Biochemist: The target is a P-loop-containing ATPase from an uncultured Duncaniella species.

Target sequence: MDEPVIRFLEEDGEITRFLDHAYEIVDASVKRYMDRGFTNLMICFGCTGGQHRSVYSAQHMAEHIHSKFGVRVDLVHREQNIEQLFNSIL

Starting binder: QKLYFSVAKVFFDDEDAEMPPPPESVNLSREEFIELMKEEFGDDAEVYDFDENKRAIIVAPGQIFILV

The two are predicted to dock like this:
Amino acid sequence: MDEPVIRFLEEDGEITRFLDHAYEIVDASVKRYMDRGFTNLMICFGCTGGQHRSVYSAQHMAEHIHSKFGVRVDLVHREQNIEQLFNSIL
Amino acid sequence: QKLYFSVAKVFFDDEDAEMPPPPESVNLSREEFIELMKEEFGDDAEVYDFDENKRAIIVAPGQIFILV
């Protein structure tokens, strides 16, 4: 995703504040799933009016989860036909 | 209106468990999608509304839906 689009999204301020809330909710689920021995969790990001907000949000969430928990994350941007693998470090 | 999706698939072990296919881009409004997920998961879904209902997070068994 182009840097001018990233800057536009971040200057809006709403998506970054929303993601802070989303991180808290997702962290709780990831911790619960790891504690309970569940094998996987799928996190779907949707937006209207184009794909930029869902692409931005999913990218940051994948990086957040991988950085914090070290677990494998497969990131798929469906509209762009892009797949990115974050390998487990555990 | 058309919803566009990106997906983070999180794996907690080394097994090759398959997940359900992620949603395709669909001609549904945000509200229609939320109602569909509530019908699918019933009382197992927790819905969080943000920014005067502009954004939502739906926590369901095995899946989280984040409408940005």

Structural biologist: Every structure here is predicted, and every binding outcome is computed from those structures rather than measured.

Biochemist: Does the S6R+V10I design retain less affinity than the starting binder?

Structural biologist: No, predicted affinity is about the same. Both positions lie on the binder's first strand, which pairs with the target's backbone. Arg6 adds hydrogen bonds to target Gln51 and Ser54, and Ile10 reaches target Ile43, but binder Tyr4 loses its bond to Ser54. The starting binder remains the parent.

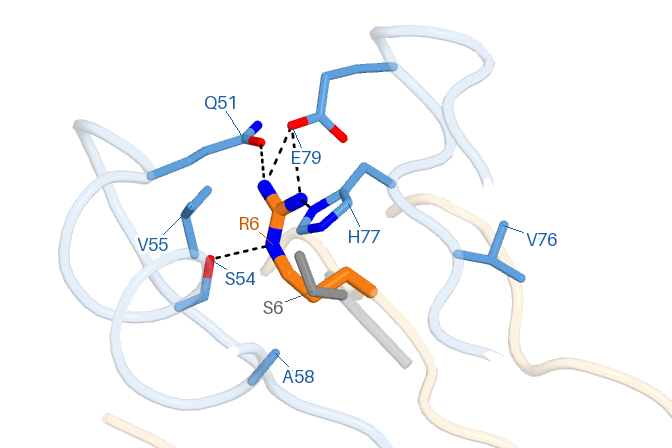
S6R near target Gln51, Ser54 and His77, with the old side chain gray, the new one orange and target residues blue. In every panel, a dashed line is a polar contact in that particular model; a bond that most other predictions lack is treated as absent in the text.

Biochemist: With K2W+V10N+Y48M, would the complex be more or less stable?

Structural biologist: Less stable, by prediction. Binder Val10 packs against target Leu41 and Ile65, whereas Asn10 loses the Leu41 packing, plausibly because an amide suits that greasy site poorly. Trp2 and Met48 make much the same contacts as the residues they replace.

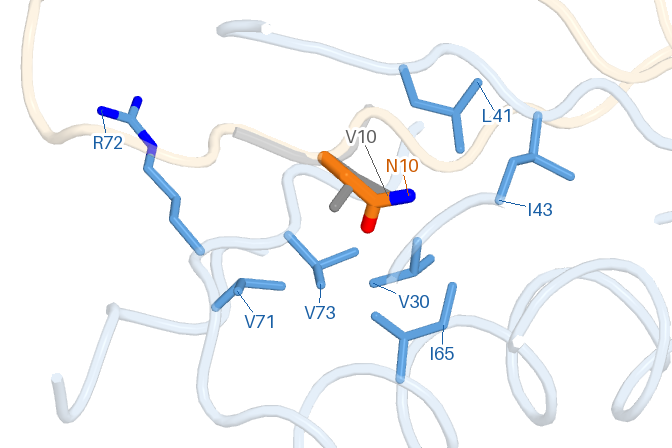
V10N beside target Leu41, Ile43 and Ile65.

Biochemist: Would you expect F11Q+Y48R+F50L to help the binder engage?

Structural biologist: No, it should hinder engagement. Gln11 hydrogen-bonds to target Arg72 but gives up the ring's packing on Asp74. On the binder's second strand, Arg48 and Leu50 still touch the target helix carrying Phe18, His21 and Ile25. Losing aromatic surface may hurt, though any of the three could be responsible.

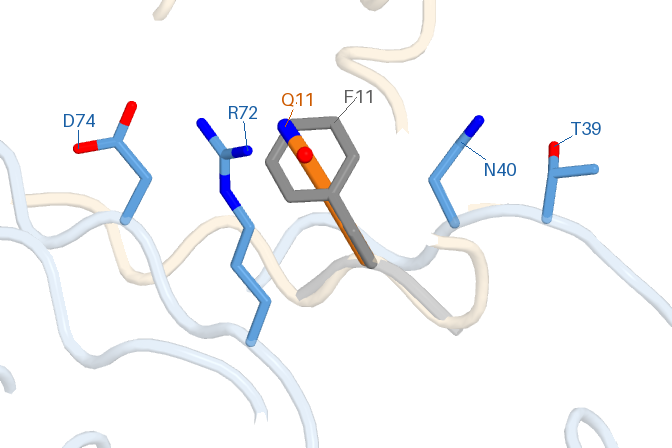
F11Q beside target Arg72 and Asp74.

Biochemist: Does K9F+P22Q+R55D retain less affinity than the parent?

Structural biologist: Yes, it is predicted to retain less. Binder Arg55, on the third strand, forms a salt bridge with target Glu14, and Asp55 turns that into likely repulsion. Gln22 also loses proline's contacts with target Arg78. Phe9 gains packing on target Met42, apparently too little to compensate.

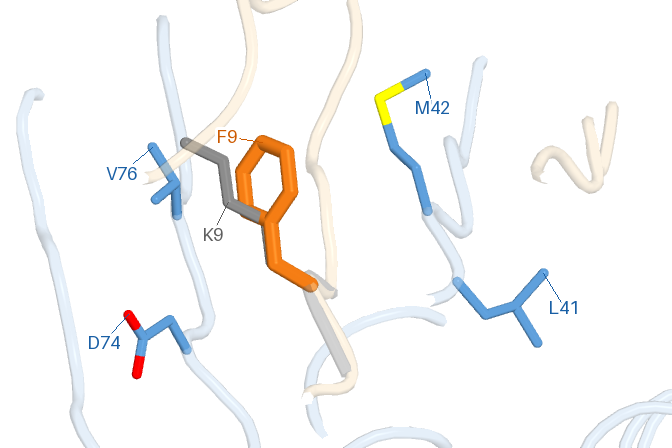
K9F near target Met42 and Asp74.

Biochemist: If K2R+F5W went in, would stability rise or fall?

Structural biologist: The modelled complex is about equally stable. Trp5 keeps phenylalanine's packing on target Phe45 and Gly46 and extends to Cys44, so a larger ring fits. Arg2, like the lysine, only grazes the target.

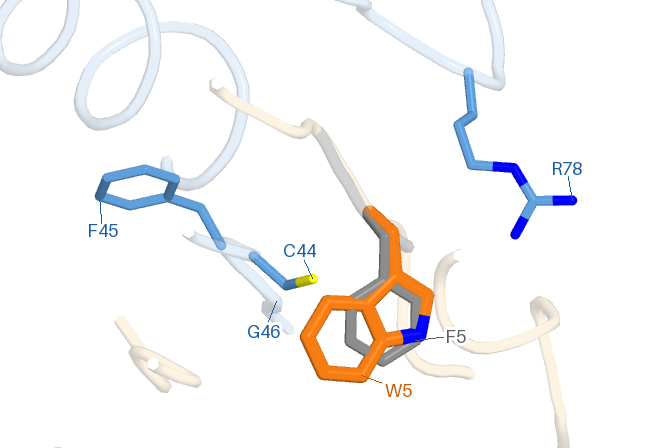
F5W against target Cys44, Phe45 and Gly46.

Biochemist: Should K2E+M19F+P20V help engagement?

Structural biologist: No, predicted engagement seems unaffected. In the binder's long loop, Phe19 trades methionine's contacts with target Asn40 and Met42 for Asp74, while Val20 settles onto Met42. The loop seems adaptable, and Glu2 stays peripheral despite its reversed charge.

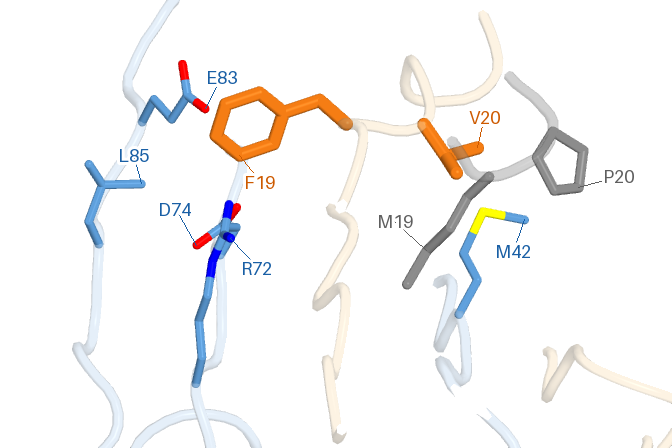
M19F and P20V near target Met42 and Asp74, with the old binder laid onto the new pose.

Biochemist: Does R30E+R55K+V68L give up affinity?

Structural biologist: No, computed affinity holds about level. Glu30, on the binder's helix, replaces a like-charge encounter with target Arg53 by a salt bridge and bonds to Thr48. Lys55 preserves the bridge to target Glu14, and the terminal Leu68 keeps packing on target Phe18. The contacts look improved and don't explain the lack of gain.

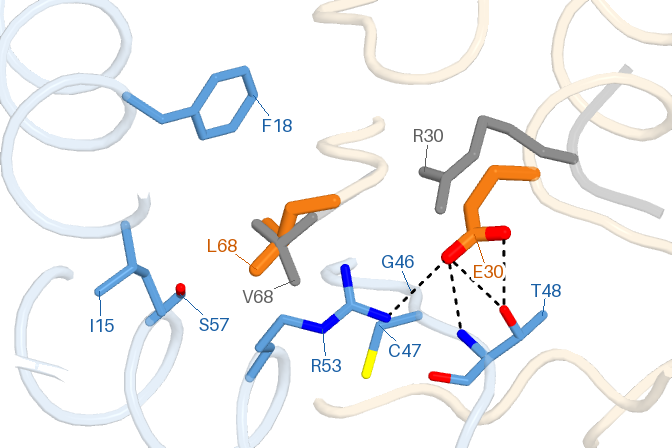
V68L and R30E near target Phe18, Thr48 and Arg53.

Biochemist: Would K2M+F12L+A56L make the complex more or less stable?

Structural biologist: About equally stable, in the prediction. Binder Phe12, just past the first strand, fills a patch around target Val30, Tyr33, Met34 and Leu41. Leu12 loses Val30 and Leu41 but holds Tyr33 and Met34, so a smaller hydrophobe seems adequate. Positions 2 and 56 hardly meet the target either way.

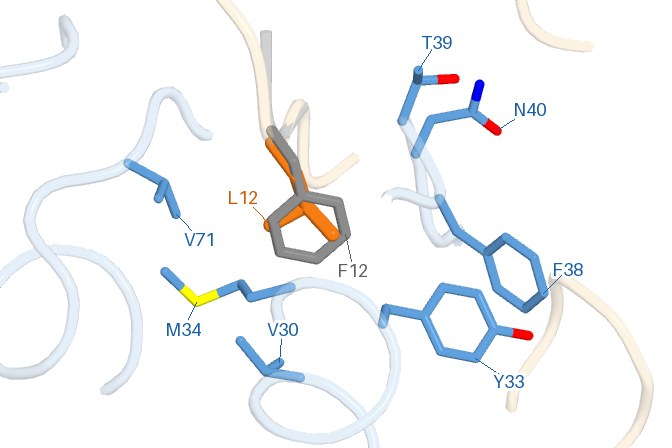
F12L near target Val30, Tyr33 and Met34.

Biochemist: Would you expect V10Y+F11W+P22I to help?

Structural biologist: No, it should hinder binding. Tyr10 adds target Ile43 and Val73 to valine's contacts, while Trp11 and Ile22 keep the old ones. Elsewhere, binder Tyr4 and Met19 lose contacts. The added bulk may disturb the strand's fit, but the contacts identify no clear cause.

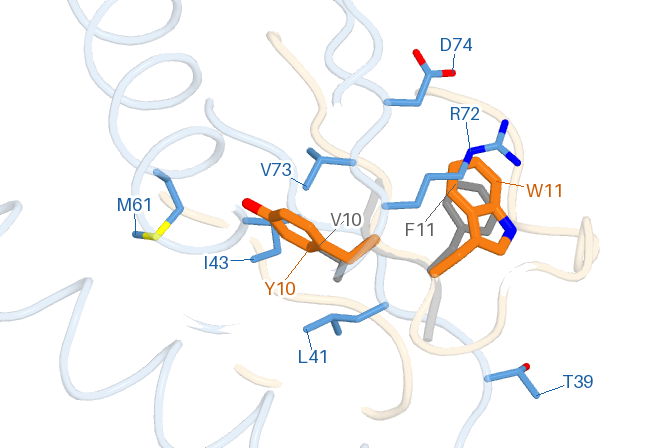
V10Y and F11W among target Leu41, Ile43, Arg72 and Asp74.

Biochemist: Does A8S+S25I+I66K retain less affinity?

Structural biologist: Yes, far less is predicted, and no reliable bound structure emerges. In the parent, Ile66 on the binder's last strand packs against target Phe18, Ile43 and Phe45, so lysine would probably bury a charge. Ser8 adds polarity beside target Ile43 too, while loop position 25 is marginal. Their effects can't be separated.

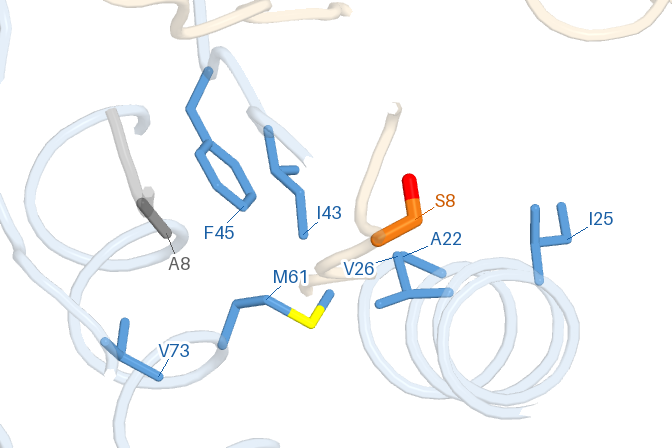
A8S near target Ile43, Phe45 and Met61, with the variant laid onto the parent's pose.

Biochemist: With Y4I+A8Q+F65R, is the complex more or less stable?

Structural biologist: Less stable, as modelled. Ile4 loses tyrosine's backbone pairing with target Cys47 and its packing on Gln51 and Glu79. Arg65 largely abandons phenylalanine's contact with target Cys44. Gln8 touches much more than alanine, including target Phe45, Met61 and Leu75, but putting an amide among those hydrophobes may be costly.

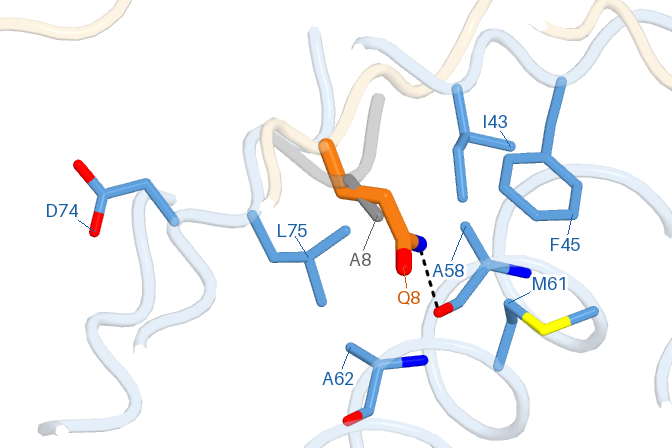
A8Q among target Ile43, Phe45, Met61 and Leu75.

Biochemist: Should K9E+F11Y+A56G help the binder engage?

Structural biologist: No, it is expected to hinder. Glu9 and Tyr11 both gain contact with target Asn40, but binder Val10, Asp13 and Met19 lose packing. Glu9 also brings a negative charge near target Asp74, and Gly56 may loosen the binder's third strand. Either explanation is tentative.

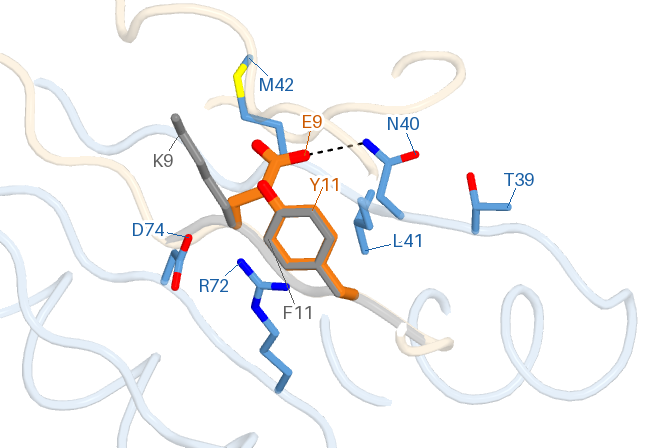
F11Y and K9E near target Asn40, Met42, Arg72 and Asp74.

Biochemist: Does S6F+F65S+V68E hold less affinity than the parent?

Structural biologist: Yes, far less by prediction, with no trustworthy binding arrangement. Phe6 cannot make serine's hydrogen bond to target His77, Ser65 removes the ring lying on target Cys44, and Glu68 puts charge where valine meets target Phe18. Each could contribute.

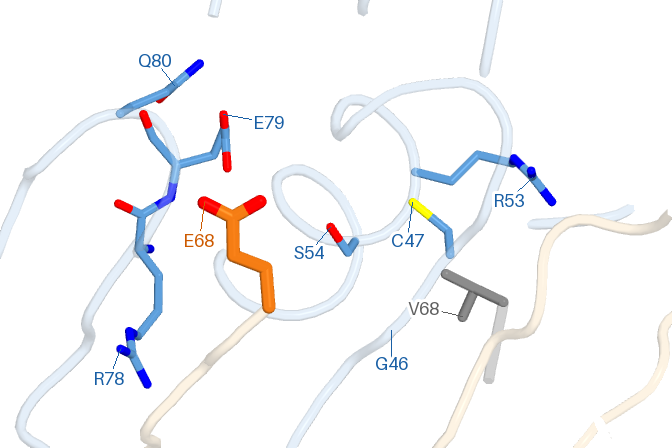
V68E near target Gly46, Arg53 and Ser54, with the variant laid onto the parent's pose.

Biochemist: Would F5L+V68I raise or lower stability?

Structural biologist: Predicted stability falls. Leu5 loses the ring's packing on target Phe45 and Gly46, and Ile68 loses valine's on target Phe18 and Ser54. Both keep their backbone bonds, suggesting that side-chain shape matters even in conservative swaps.

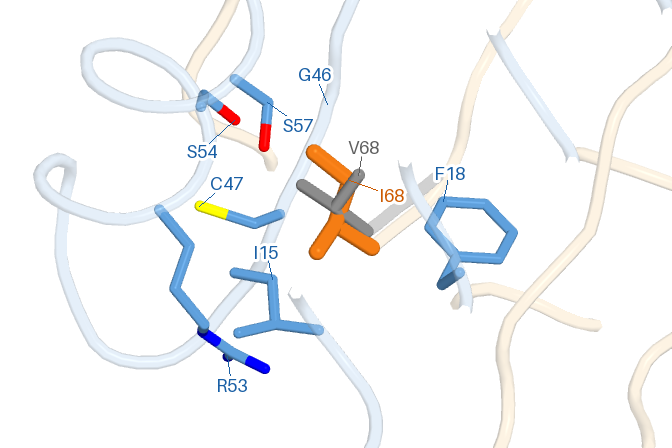
V68I near target Phe18, Arg53 and Ser54.

Biochemist: Would you expect K2R+F5W+P22E to help engagement?

Structural biologist: Yes, it should help. Trp5 again reaches target Cys44, and Arg2 stays peripheral. In the long loop, Glu22 replaces proline's backbone hydrogen bond to target Arg78 with a salt bridge. Since K2R+F5W alone changes little, P22E makes the difference in this background, probably through that charge pairing. This design becomes the parent.

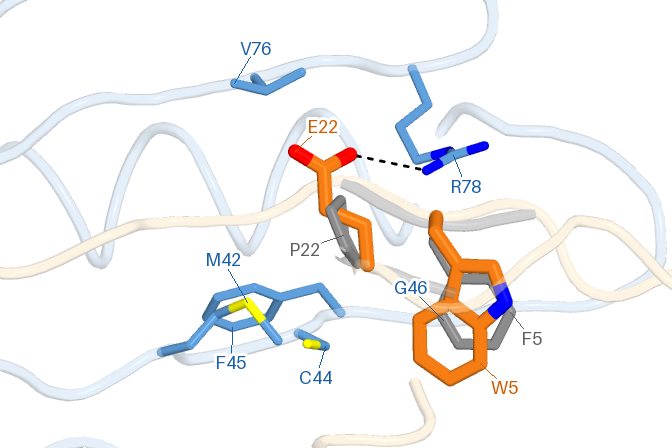
F5W and P22E near target Cys44, Phe45 and Arg78.

Biochemist: Does D16E+E18K retain less affinity than this new parent?

Structural biologist: No, about the same is predicted. Glu16 keeps aspartate's salt bridge to target Arg72, so either acid seems to serve in this loop. Lys18, like the glutamate, only brushes target Asn40. Neither edit is kept.

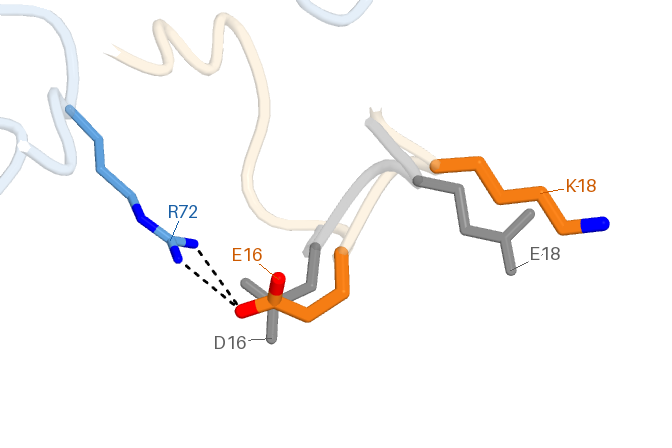
D16E and E18K, with target Arg72.

Biochemist: If A17G+D49T went in, would the complex be more or less stable?

Structural biologist: More stable, according to the model. Gly17 gives up alanine's packing on target Asn40, while neighbouring binder Glu18 gains a backbone hydrogen bond to it, perhaps through added loop flexibility. Position 49, on the second strand, makes no lasting target contact before or after. The contacts leave the gain largely unexplained, and both edits join the parent.

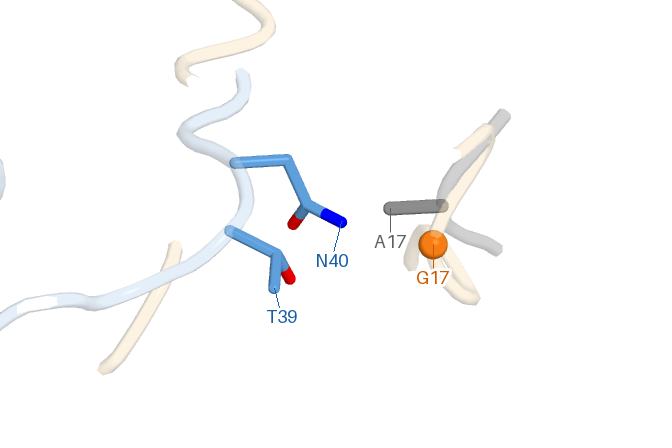
A17G near target Thr39 and Asn40.

Biochemist: Should E18K+Q63F help the binder engage?

Structural biologist: Yes, it is predicted to help. Phe63, on the last strand, packs on target Met42 as glutamine does, but a ring plausibly suits methionine better. Lys18 loses the backbone bond to target Asn40. E18K brings no gain alongside D16E, which hints at Phe63 without isolating it. Both edits are carried forward.

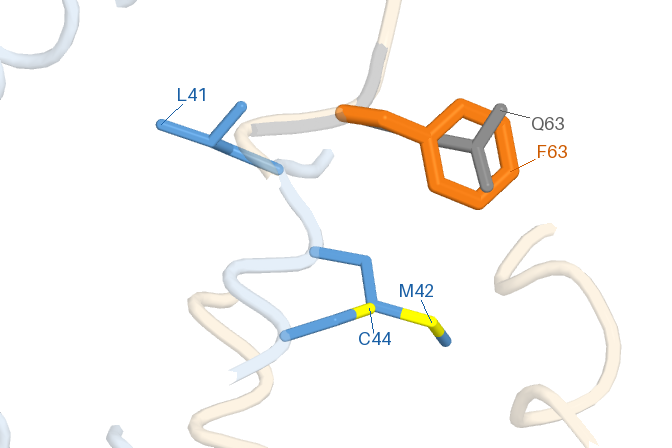
Q63F beside target Met42.

Biochemist: Does R2K+R30K retain less affinity than the parent?

Structural biologist: No, computed affinity is about the same. Lys30 drops arginine's hydrogen bond to target Thr48 and remains near the like-charged Arg53, while position 2 still only skims the target. The parent stays.

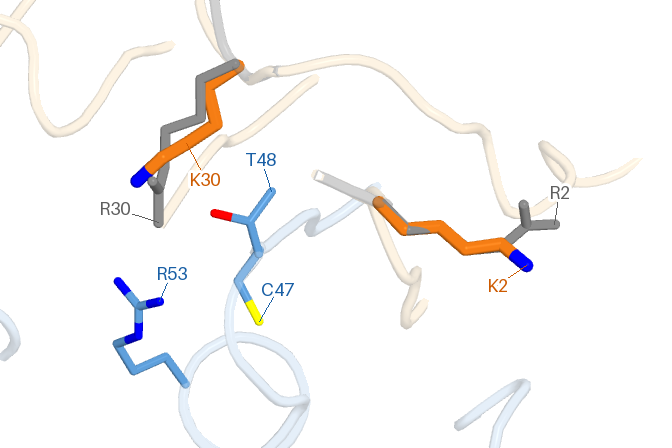
R30K and R2K near target Cys47, Thr48 and Arg53.

Biochemist: Which design is best overall?

Structural biologist: The one carrying K2R+F5W+A17G+E18K+P22E+D49T+Q63F. It has a confidently modelled interface and is predicted to bind far better than the start.

Final binder: QRLYWSVAKVFFDDEDGKMPPEPESVNLSREEFIELMKEEFGDDAEVYTFDENKRAIIVAPGFIFILV

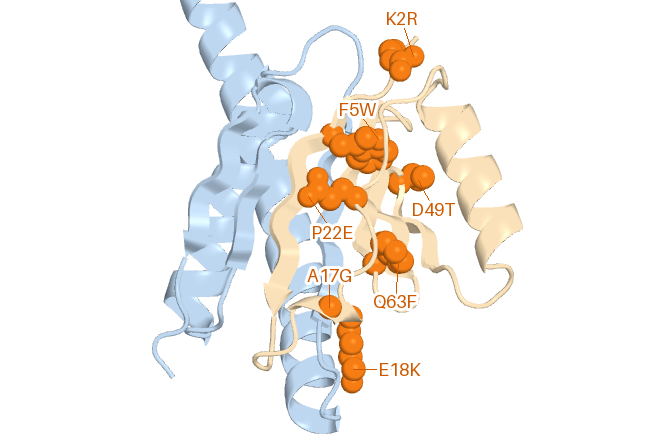
The final complex, with the target pale blue, the binder pale orange and side chains that differ from the start as orange spheres.

Biochemist: What does this target want from a binder?

Structural biologist: The predictions favor backbone pairing along target residues 39 to 47 and 72 to 78, supplied mainly by binder residues 4 to 12 and 62 to 68. On the binder, they favor aromatics at 4, 5, 11, 63 and 65, a small residue at 8, valine or isoleucine at 10, and hydrophobes at 12, 66 and 68. Binder Tyr48, Phe50 and Ile57 cover the target helix from Phe18 to Ile25.

Around that core, they favor binder acids at 22 and 16, facing target Arg78 and Arg72, and a base at 55, facing target Glu14. Binder position 2 tolerates varied chemistry. Avoid polar or charged side chains in the hydrophobic sites, much extra bulk at 10, and an acid at 55, though these cautions come from combined edits. Extra contacts alone don't reliably improve predicted binding.